# Fitting an antibody Fv to a Bradymonadaceae polyhydroxyalkanoic acid system protein

The starting design is an antibody Fv that sits against its target, a polyhydroxyalkanoic acid system protein from Bradymonadaceae, mainly through its heavy chain.

Target: MADITIRRAHGMDHAEAKDKVHQIVDDLDYVDTAKWNGDGTKADIKGKGFKGDVAVTDTELVVNINLKLFAKPLKGKIEDQINKRMDSYFA

Starting design: VH: EVQLVESGGGLVQPGRSLRLSCTTSGFTLSKYWISWFRQAPGKGLEWVGFIMNILGVGTAEYAAFVKGRFTISRDDSRSIAYLQMTSLKPEDTAVYYCSRDDDHGPGFAYWGQGTLVTVSS VL: DILMTQTPLSLSVTPGQPASISCKSSQSLQDSDGDILLYWYLQKPGQSPQLLIYEASNRFSGVPERFSGSGSGTDFTLKIRRVEAEDVGVYYCMQSLGVERTFGQGTKVEIK

In silico complex, binder last:
């Protein structure tokens, strides 16, 4: 479905996980817009060459990225970059 | 205000090389894409290629007619993008423009004034 | 790549009269989010291209209301409700859906 899906168990309570995902989205340099749902658990994000969403559940963070057609060959490199950033938040 | 200024054009012989510069101001170059376009005298506009950054991953793509002859690069610390042209042909004679590529929304709203490249013996 | 075909290639208009320019693409310009990646530019004599319409129907900031864009799929139209002397130049449609951005051949608009 999405070009890139990354799931990361967070080990936090729901309120902590919500605060963390908002921090992560706010820190993303390449996101041009983020639109949060009503309860703040999911953001639709857009940037140059991609669209996606970041969501938090009771147990995990989920990142879905869809790439424009011309950017799909970069999928592996982009996935690696996102994983590195996620590692820095969940040391 | 967003500004782009092309420079480095001139008269060159076929088979030679030329480097064009696109000096930018009014935005953080590293967060945007730069496209190069050209327009042969009396002809329409053509896209040459772009240098892009997607989630911190940078690369460049080119129109098919370039066939490995042109390279787009940038120096984000100096806010300059470059078009390196090699193996120039008379068909490459054109005014070259750079434009900020917003990808979505307004697309190419900001253009430089252009720089003329003439390839002739 | 995506072929863009403009008609007419040349248009002479009496000031104050409407003008209409057609642009057809070889495939749909709608992306997966429903955005239509079709753009209209005016290049006045001796000038760089200037954006008029983005995403098929949105006027760019500062563009007069007499300009409007419409269309979907593969068929697009730029309309000038009442042509003025400063509207002289070459109009281009452009698509940015694929890797290669491609332009129509241009429509030269003149005042007669």
């Amino acid at each position: 479905m999405a070009d890139i899906t990354i799931r990361r168990a967070h080990g936090m309570d729901h309120a902590e996980a919500k605060d963390k995902v908002h921090q992560i989205v706010d820190d993303l340099d390449y996101v041009d817009t983020a639109k949060w749902n009503g309860d703040g658990t999911k953001a639709d994000i857009k940037g140059k060459g991609f669209k996606g969403d970041v969501a938090v559940t009771d147990t995990e963070l989920v990142v879905n990225i869809n790439l424009k057609l011309f950017a799909k060959p970069l999928k592996g490199k982009i996935e690696d970059q996102i994983n590195k950033r996620m590692d820095s938040y969940f040391a | 205000e967003v500004q782009l200024v092309e420079s480095g054009g001139g008269l060159v012989q076929p088979g030679r090389s030329l480097r064009l510069s696109c000096t930018t101001s009014g935005f953080t170059l590293s967060k945007y894409w730069i496209s190069w376009f050209r327009q042969a005298p009396g002809k329409g506009l053509e896209w040459v290629g772009f240098i892009m950054n997607i989630l911190g991953v940078g690369t460049a793509e080119y129109a098919a007619f370039v066939k490995g002859r042109f390279t787009i690069s940038r120096d984000d610390s100096r806010s300059i993008a470059y078009l390196q042209m090699t193996s120039l042909k008379p068909e490459d004679t054109a005014v070259y423009y750079c434009s900020r590529d917003d990808d979505h929304g307004p697309g190419f709203a900001y253009w430089g004034q252009g720089t003329l490249v003439t390839v002739s013996s | 790549d995506i072929l863009m075909t403009q008609t007419p290639l040349s248009l002479s208009v009496t000031p104050g009269q409407p003008a209409s320019i057609s642009c057809k693409s070889s495939q749909s310009l709608q992306d997966s989010d429903g955005d239509i990646l079709l753009y209209w530019y005016l290049q006045k004599p001796g000038q760089s291209p200037q954006l008029l319409i983005y995403e098929a129907s949105n006027r760019f900031s500062g563009v007069p209301e007499r300009f409007s864009g419409s269309g979907s799929g593969t068929d697009f139209t730029l309309k000038i409700r009442r042509v003025e002397a400063e509207d002289v130049g070459v109009y281009y449609c452009m698509q940015s859906l694929g890797v290669e951005r491609t332009f129509g051949q241009g429509t030269k608009v003149e005042i007669k």

Binder residues carry H: or L: for the heavy or light chain, and target residues have no prefix. Numbering runs sequentially along each chain.

CDR-H2 lies across a hydrophobic surface that includes F50, I65, F70, L74 and I78. CDR-H1 and CDR-H3 meet the loop around K48, while CDR-L1 aspartates pair with K46 and K51. All structures here are predictions, and each effect on binding is computed from them, not measured. Every round mutates the incumbent, the best design so far.

## Round 1: L:L37→F

Problem: L:L37, in CDR-L1, grazes K68. What does an aromatic ring do here?

Solution: Computed binding holds level, so leucine stays. The ring also only skims K68, apparently finding nothing more to cover.

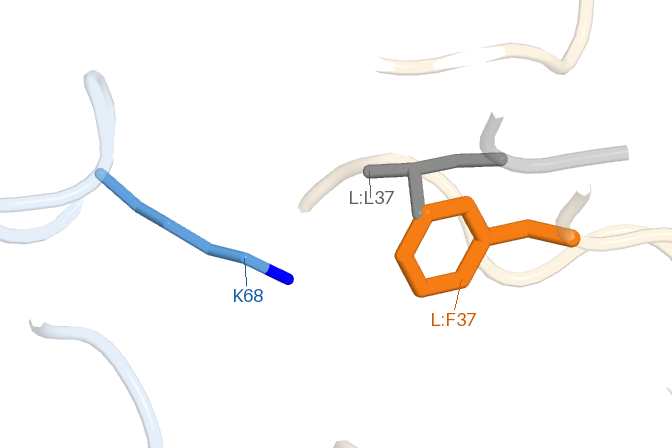
L:L37→F beside K68, with the old side chain gray, the new one orange and the target blue. These views use one predicted model apiece and draw its polar contacts as dashes; the text follows the consensus of the predictions, so the two can differ.

## Round 2: L:L97→Y

Problem: L:L97, in CDR-L3, brushes F70. How does tyrosine compare?

Solution: Predicted stability is about the same, and the mutation is set aside. Tyrosine's contact with F70 is just as faint.

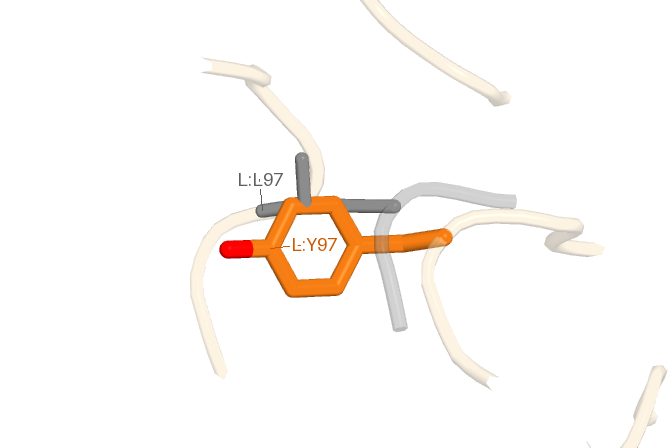
L:L97→Y, with no target residue near enough to draw.

## Round 3: H:F50→Y, H:D101→E and H:D103→N

Problem: H:F50, in CDR-H2, rests on F70. In CDR-H3, H:D101 grazes K48, while H:D103 contacts K48, forms a salt bridge with K68 and hydrogen-bonds to the G49 backbone. What follows when each becomes a close relative?

Solution: Computed binding goes down sharply, and the incumbent stands. H:E101 pairs with K48, but H:Y50 loosens from F70, and H:N103 trades its bonds to G49 and K68 for a hydrogen bond to D32. Poorer cover of F70 may contribute, though no single mutation can be blamed.

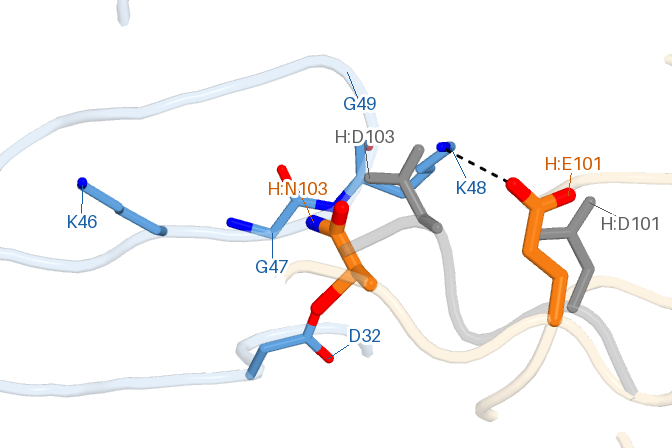
H:D103→N and H:D101→E near D32, K48 and G49, with the old binder overlaid on the new pose.

## Round 4: H:Y32→I, H:L55→Y and L:R101→K

Problem: H:Y32, in CDR-H1, leans on K48. H:L55, in CDR-H2, nestles among F50, I65 and I78, and L:R101, in CDR-L3, has no lasting target contact. How does this combination fare?

Solution: It is predicted to destabilize the complex and is dropped. H:I32 leaves K48, H:Y55 exchanges I65 for L28 and I82, and L:K101 brushes F70. Tyrosine may fit the hydrophobic patch awkwardly, but its effect is not isolated.

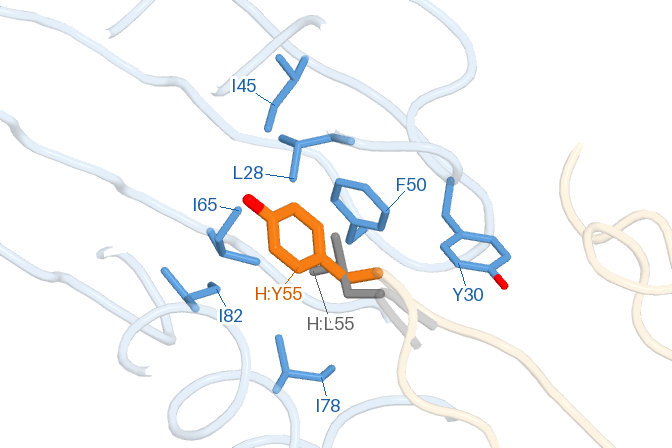
H:L55→Y among L28, F50, I65, I78 and I82.

## Round 5: H:G58→S

Problem: H:G58, in CDR-H2, has no regular partner on the target. Does serine make a difference?

Solution: Computed binding goes up, giving a new incumbent. The contacts do not explain it: serine gains none, and L:D35 loses its salt bridge to K46. Replacing a flexible glycine may steady the loop.

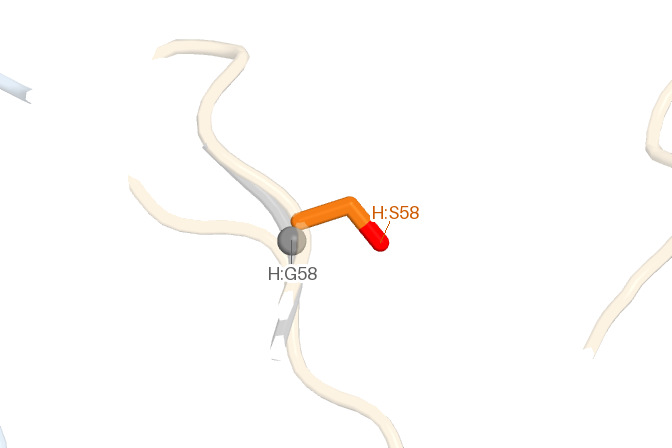
H:G58→S, with no target residue in drawing range.

## Round 6: H:G56→Q

Problem: H:G56, in the same loop, lightly touches Y30 and Q81. What happens when it gains a side chain?

Solution: Glutamine is predicted to destabilize the complex greatly and is discarded, although it lies against Y30 and hydrogen-bonds to R85. The loop may need a backbone shape that glycine adopts most easily.

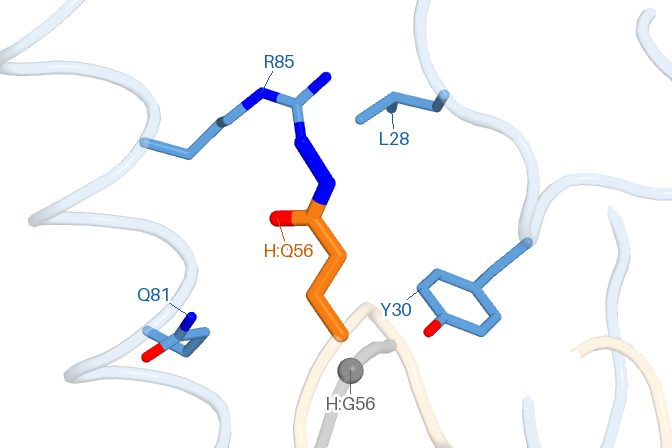
H:G56→Q with L28, Y30, Q81 and R85.

## Round 7: H:L55→P, H:G56→T and L:G98→S

Problem: H:L55 contacts F50, I65 and I78, H:G56 skims Y30 and Q81, and L:G98, in CDR-L3, grazes F70. What do these less flexible replacements do?

Solution: Computed binding goes far down, and none is kept. The pose shifts, with H:P55 leaving its hydrophobic partners for Y30, H:T56 hydrogen-bonding to Q81 and L:S98 still grazing F70. A distorted CDR-H2 is a plausible cause.

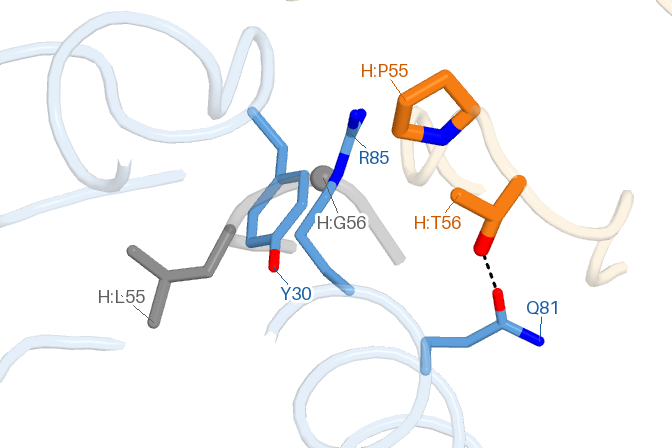
H:L55→P and H:G56→T near Y30, Q81 and R85, with the old binder overlaid on the new pose.

## Round 8: H:D102→E

Problem: H:D102, in CDR-H3, just reaches K48. Does a longer acid matter?

Solution: Computed binding is essentially unchanged, so aspartate remains. Glutamate stays at the fringe of K48 and forms no salt bridge.

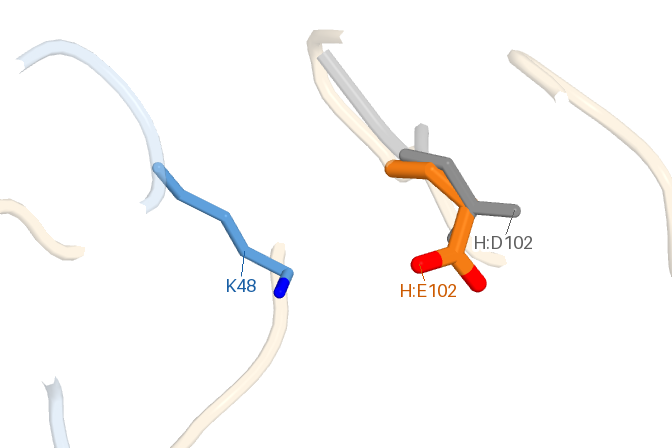
H:D102→E beside K48.

## Round 9: H:D101→S

Problem: H:D101 also brushes K48. What if its charge is removed?

Solution: Predicted stability hardly moves, and the incumbent stays. Serine still brushes K48. H:D103 releases K48, G49 and K68, but L:D31 and L:D35 now pair with K68, perhaps compensating.

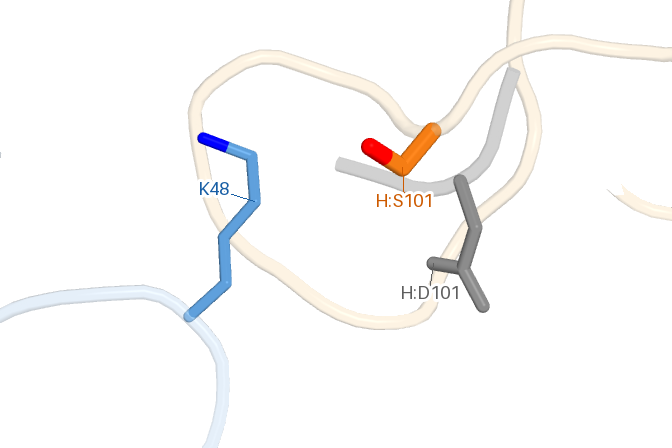
H:D101→S beside K48.

## Round 10: L:R101→P

Problem: L:R101 makes no sustained contact with the target. How does proline fare there?

Solution: The mutation is predicted to destabilize the complex and is left behind. Proline has no target partner either, so the cost is probably indirect, perhaps through the shape of CDR-L3.

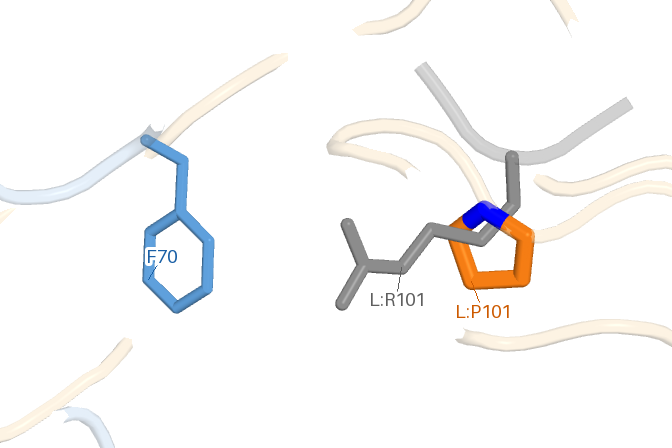
L:R101→P with F70.

## Round 11: H:V57→A

Problem: H:V57, in CDR-H2, sits against the helical residues K77, I78 and Q81. What does trimming it do?

Solution: Computed binding goes down steeply, so valine stays. Alanine keeps only a trace of contact with Q81, and H:W33 slips off K48 and G49. Valine's branches probably help seat the loop on the helix.

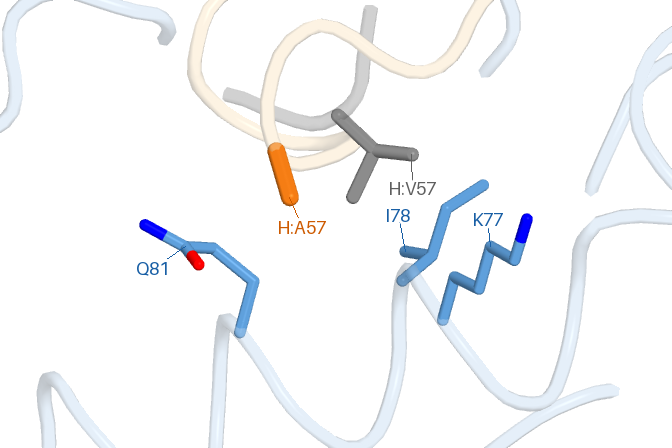
H:V57→A facing K77, I78 and Q81.

## Round 12: H:N53→V

Problem: H:N53, in CDR-H2, lies against Y30. What comes of making it nonpolar?

Solution: Valine is predicted to stabilize the complex and joins the incumbent. It keeps the Y30 contact, while H:H104 gains one with K46. A nonpolar, branched residue may suit the ring or the loop's shape better.

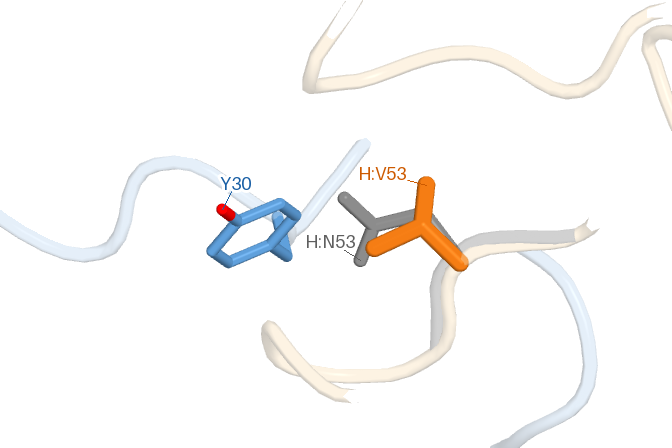
H:N53→V beside Y30.

## Round 13: H:W33→D, H:I54→V and H:L55→M

Problem: H:W33, in CDR-H1, covers K48, G49 and F70. In CDR-H2, H:I54 touches G49, F50, A71 and I78, and H:L55 meets F50, I65 and I78. What results from changing them together?

Solution: Computed binding goes up, and all three carry forward. H:D33 forms a salt bridge with K48, which also hydrogen-bonds to the H:V53 backbone. H:V54 swaps F50 for L74, and H:M55 adds Y30 to leucine's partners. Charge pairing and methionine's adaptable shape may both help, but the credit is shared.

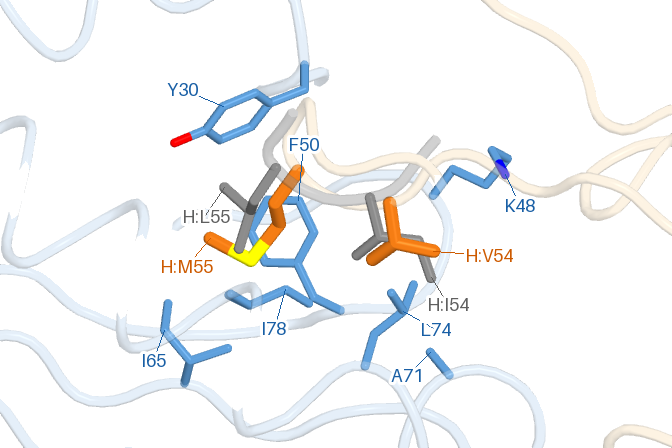
H:I54→V and H:L55→M among Y30, F50, I65, A71, L74 and I78.

## Round 14: H:D33→L

Problem: H:D33 now pairs with K48. How does a hydrophobic residue compare?

Solution: Leucine is predicted to destabilize the complex, so aspartate is retained. It reaches F70, but K48 loses both the salt bridge and its bond to the H:V53 backbone. Satisfying the lysine seems worth more here than touching F70.

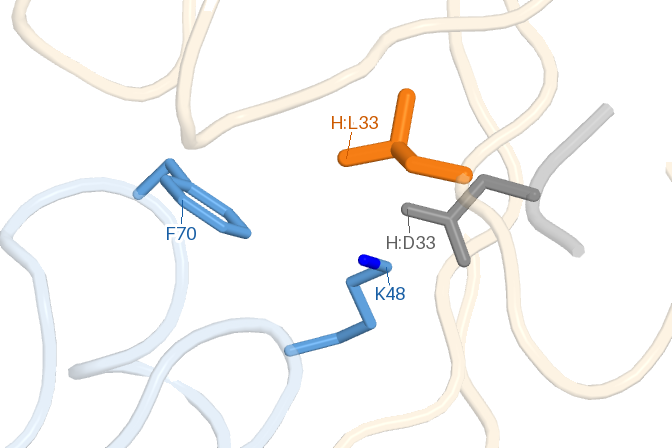
H:D33→L with K48 and F70.

## Round 15: L:V99→I

Problem: L:V99, in CDR-L3, rests on F70 and P73. What does an extra carbon do?

Solution: Computed binding goes down, and the incumbent holds. Isoleucine keeps the same partners, but L:L97 loses L69, suggesting that the loop is nudged aside.

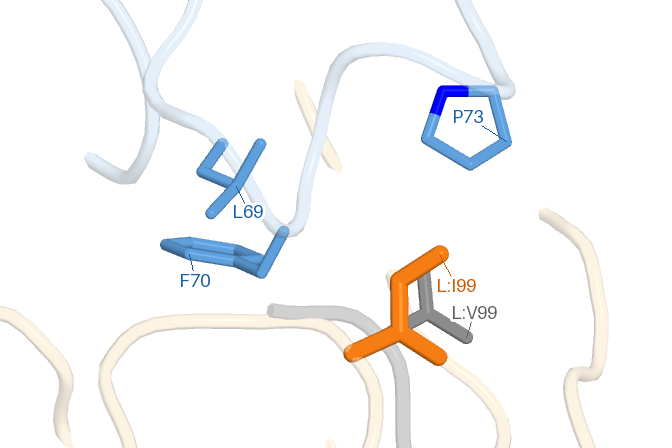
L:V99→I near L69, F70 and P73.

## Round 16: L:L37→F

Problem: In the present incumbent, L:L37 has no persistent target contact. What does the mutation from round 1 do here?

Solution: It is predicted to stabilize the complex and is adopted. The ring meets F70, as does H:P106, while H:D103 and L:V99 withdraw from it. H:D101 pairs with K48, and the H:S58 backbone hydrogen-bonds to K77. The intervening mutations, perhaps the removal of H:W33, may have made F70 accessible.

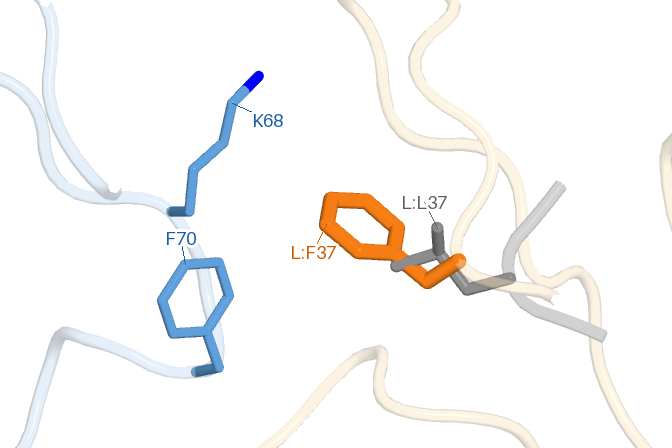
L:L37→F with K68 and F70.

## Round 17: L:D31→G

Problem: L:D31, in CDR-L1, forms a salt bridge with K68. What happens without its side chain?

Solution: Computed binding goes down by a wide margin, and aspartate stays. Glycine loses touch with the target, and heavy-chain contacts with D29, P73 and K77 also lapse. Both lost charge and a looser loop could be responsible.

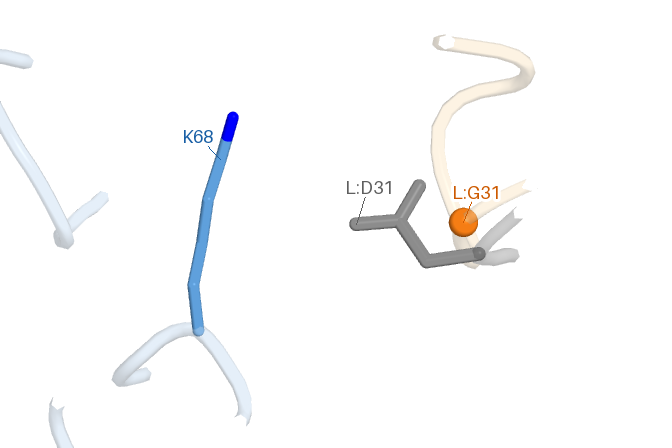
L:D31→G beside K68.

## Round 18: L:V99→F

Problem: L:V99 now leans on P73 alone. How does a ring fare there?

Solution: Predicted stability is much the same, so valine remains. Phenylalanine simply keeps the P73 contact. Bulk alone thus seems unlikely to explain round 15, though the surroundings have since changed.

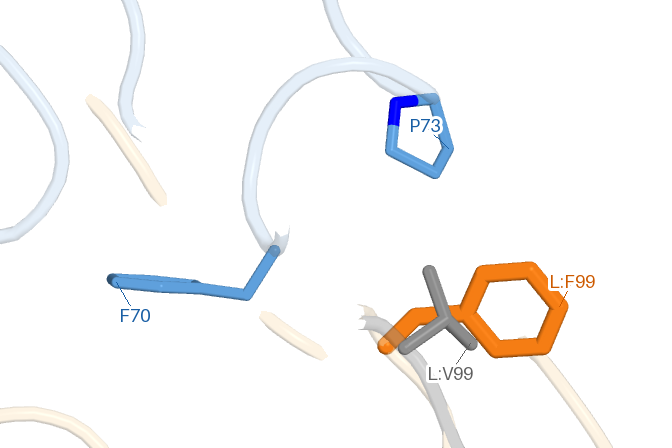
L:V99→F near F70 and P73.

## The final design

The best design is the incumbent from round 16, carrying H:W33→D, H:N53→V, H:I54→V, H:L55→M, H:G58→S and L:L37→F. Its computed binding is far above that of the start, and its interface is predicted with confidence.

Final design: VH: EVQLVESGGGLVQPGRSLRLSCTTSGFTLSKYDISWFRQAPGKGLEWVGFIMVVMGVSTAEYAAFVKGRFTISRDDSRSIAYLQMTSLKPEDTAVYYCSRDDDHGPGFAYWGQGTLVTVSS VL: DILMTQTPLSLSVTPGQPASISCKSSQSLQDSDGDIFLYWYLQKPGQSPQLLIYEASNRFSGVPERFSGSGSGTDFTLKIRRVEAEDVGVYYCMQSLGVERTFGQGTKVEIK

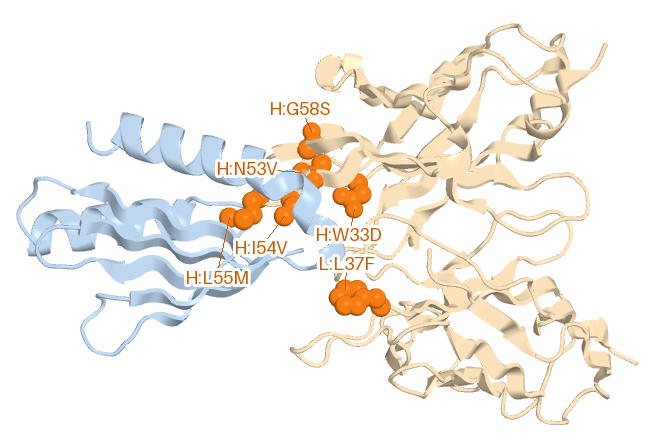
The whole final complex, with the target pale blue, the binder pale orange and side chains that differ from the start as orange spheres.

## What this target wants from a binder

The predictions favor a nonpolar CDR-H2. H:M55 reaches Y30, F50, I65 and I78, H:M52 and H:V54 cover A71 and L74, and H:V57 supplies the bulk that meets K77, I78 and Q81. H:V53 and H:S58 are also preferred, although both end up bonding through their backbones. In this setting, F70 is better served by aromatic L:F37 than by leucine.

Around that core, the models favor acids facing lysines, especially H:D33 at K48 and L:D31 at K68. H:D101, L:D33 and L:D35 extend this charged network.

The predictions argue against shrinking H:V57, removing the acid at H:D33 or L:D31, and introducing L:R101→P or L:V99→I. They also favor keeping H:G56: both designs that replace it gain a hydrogen bond, yet have far lower computed binding.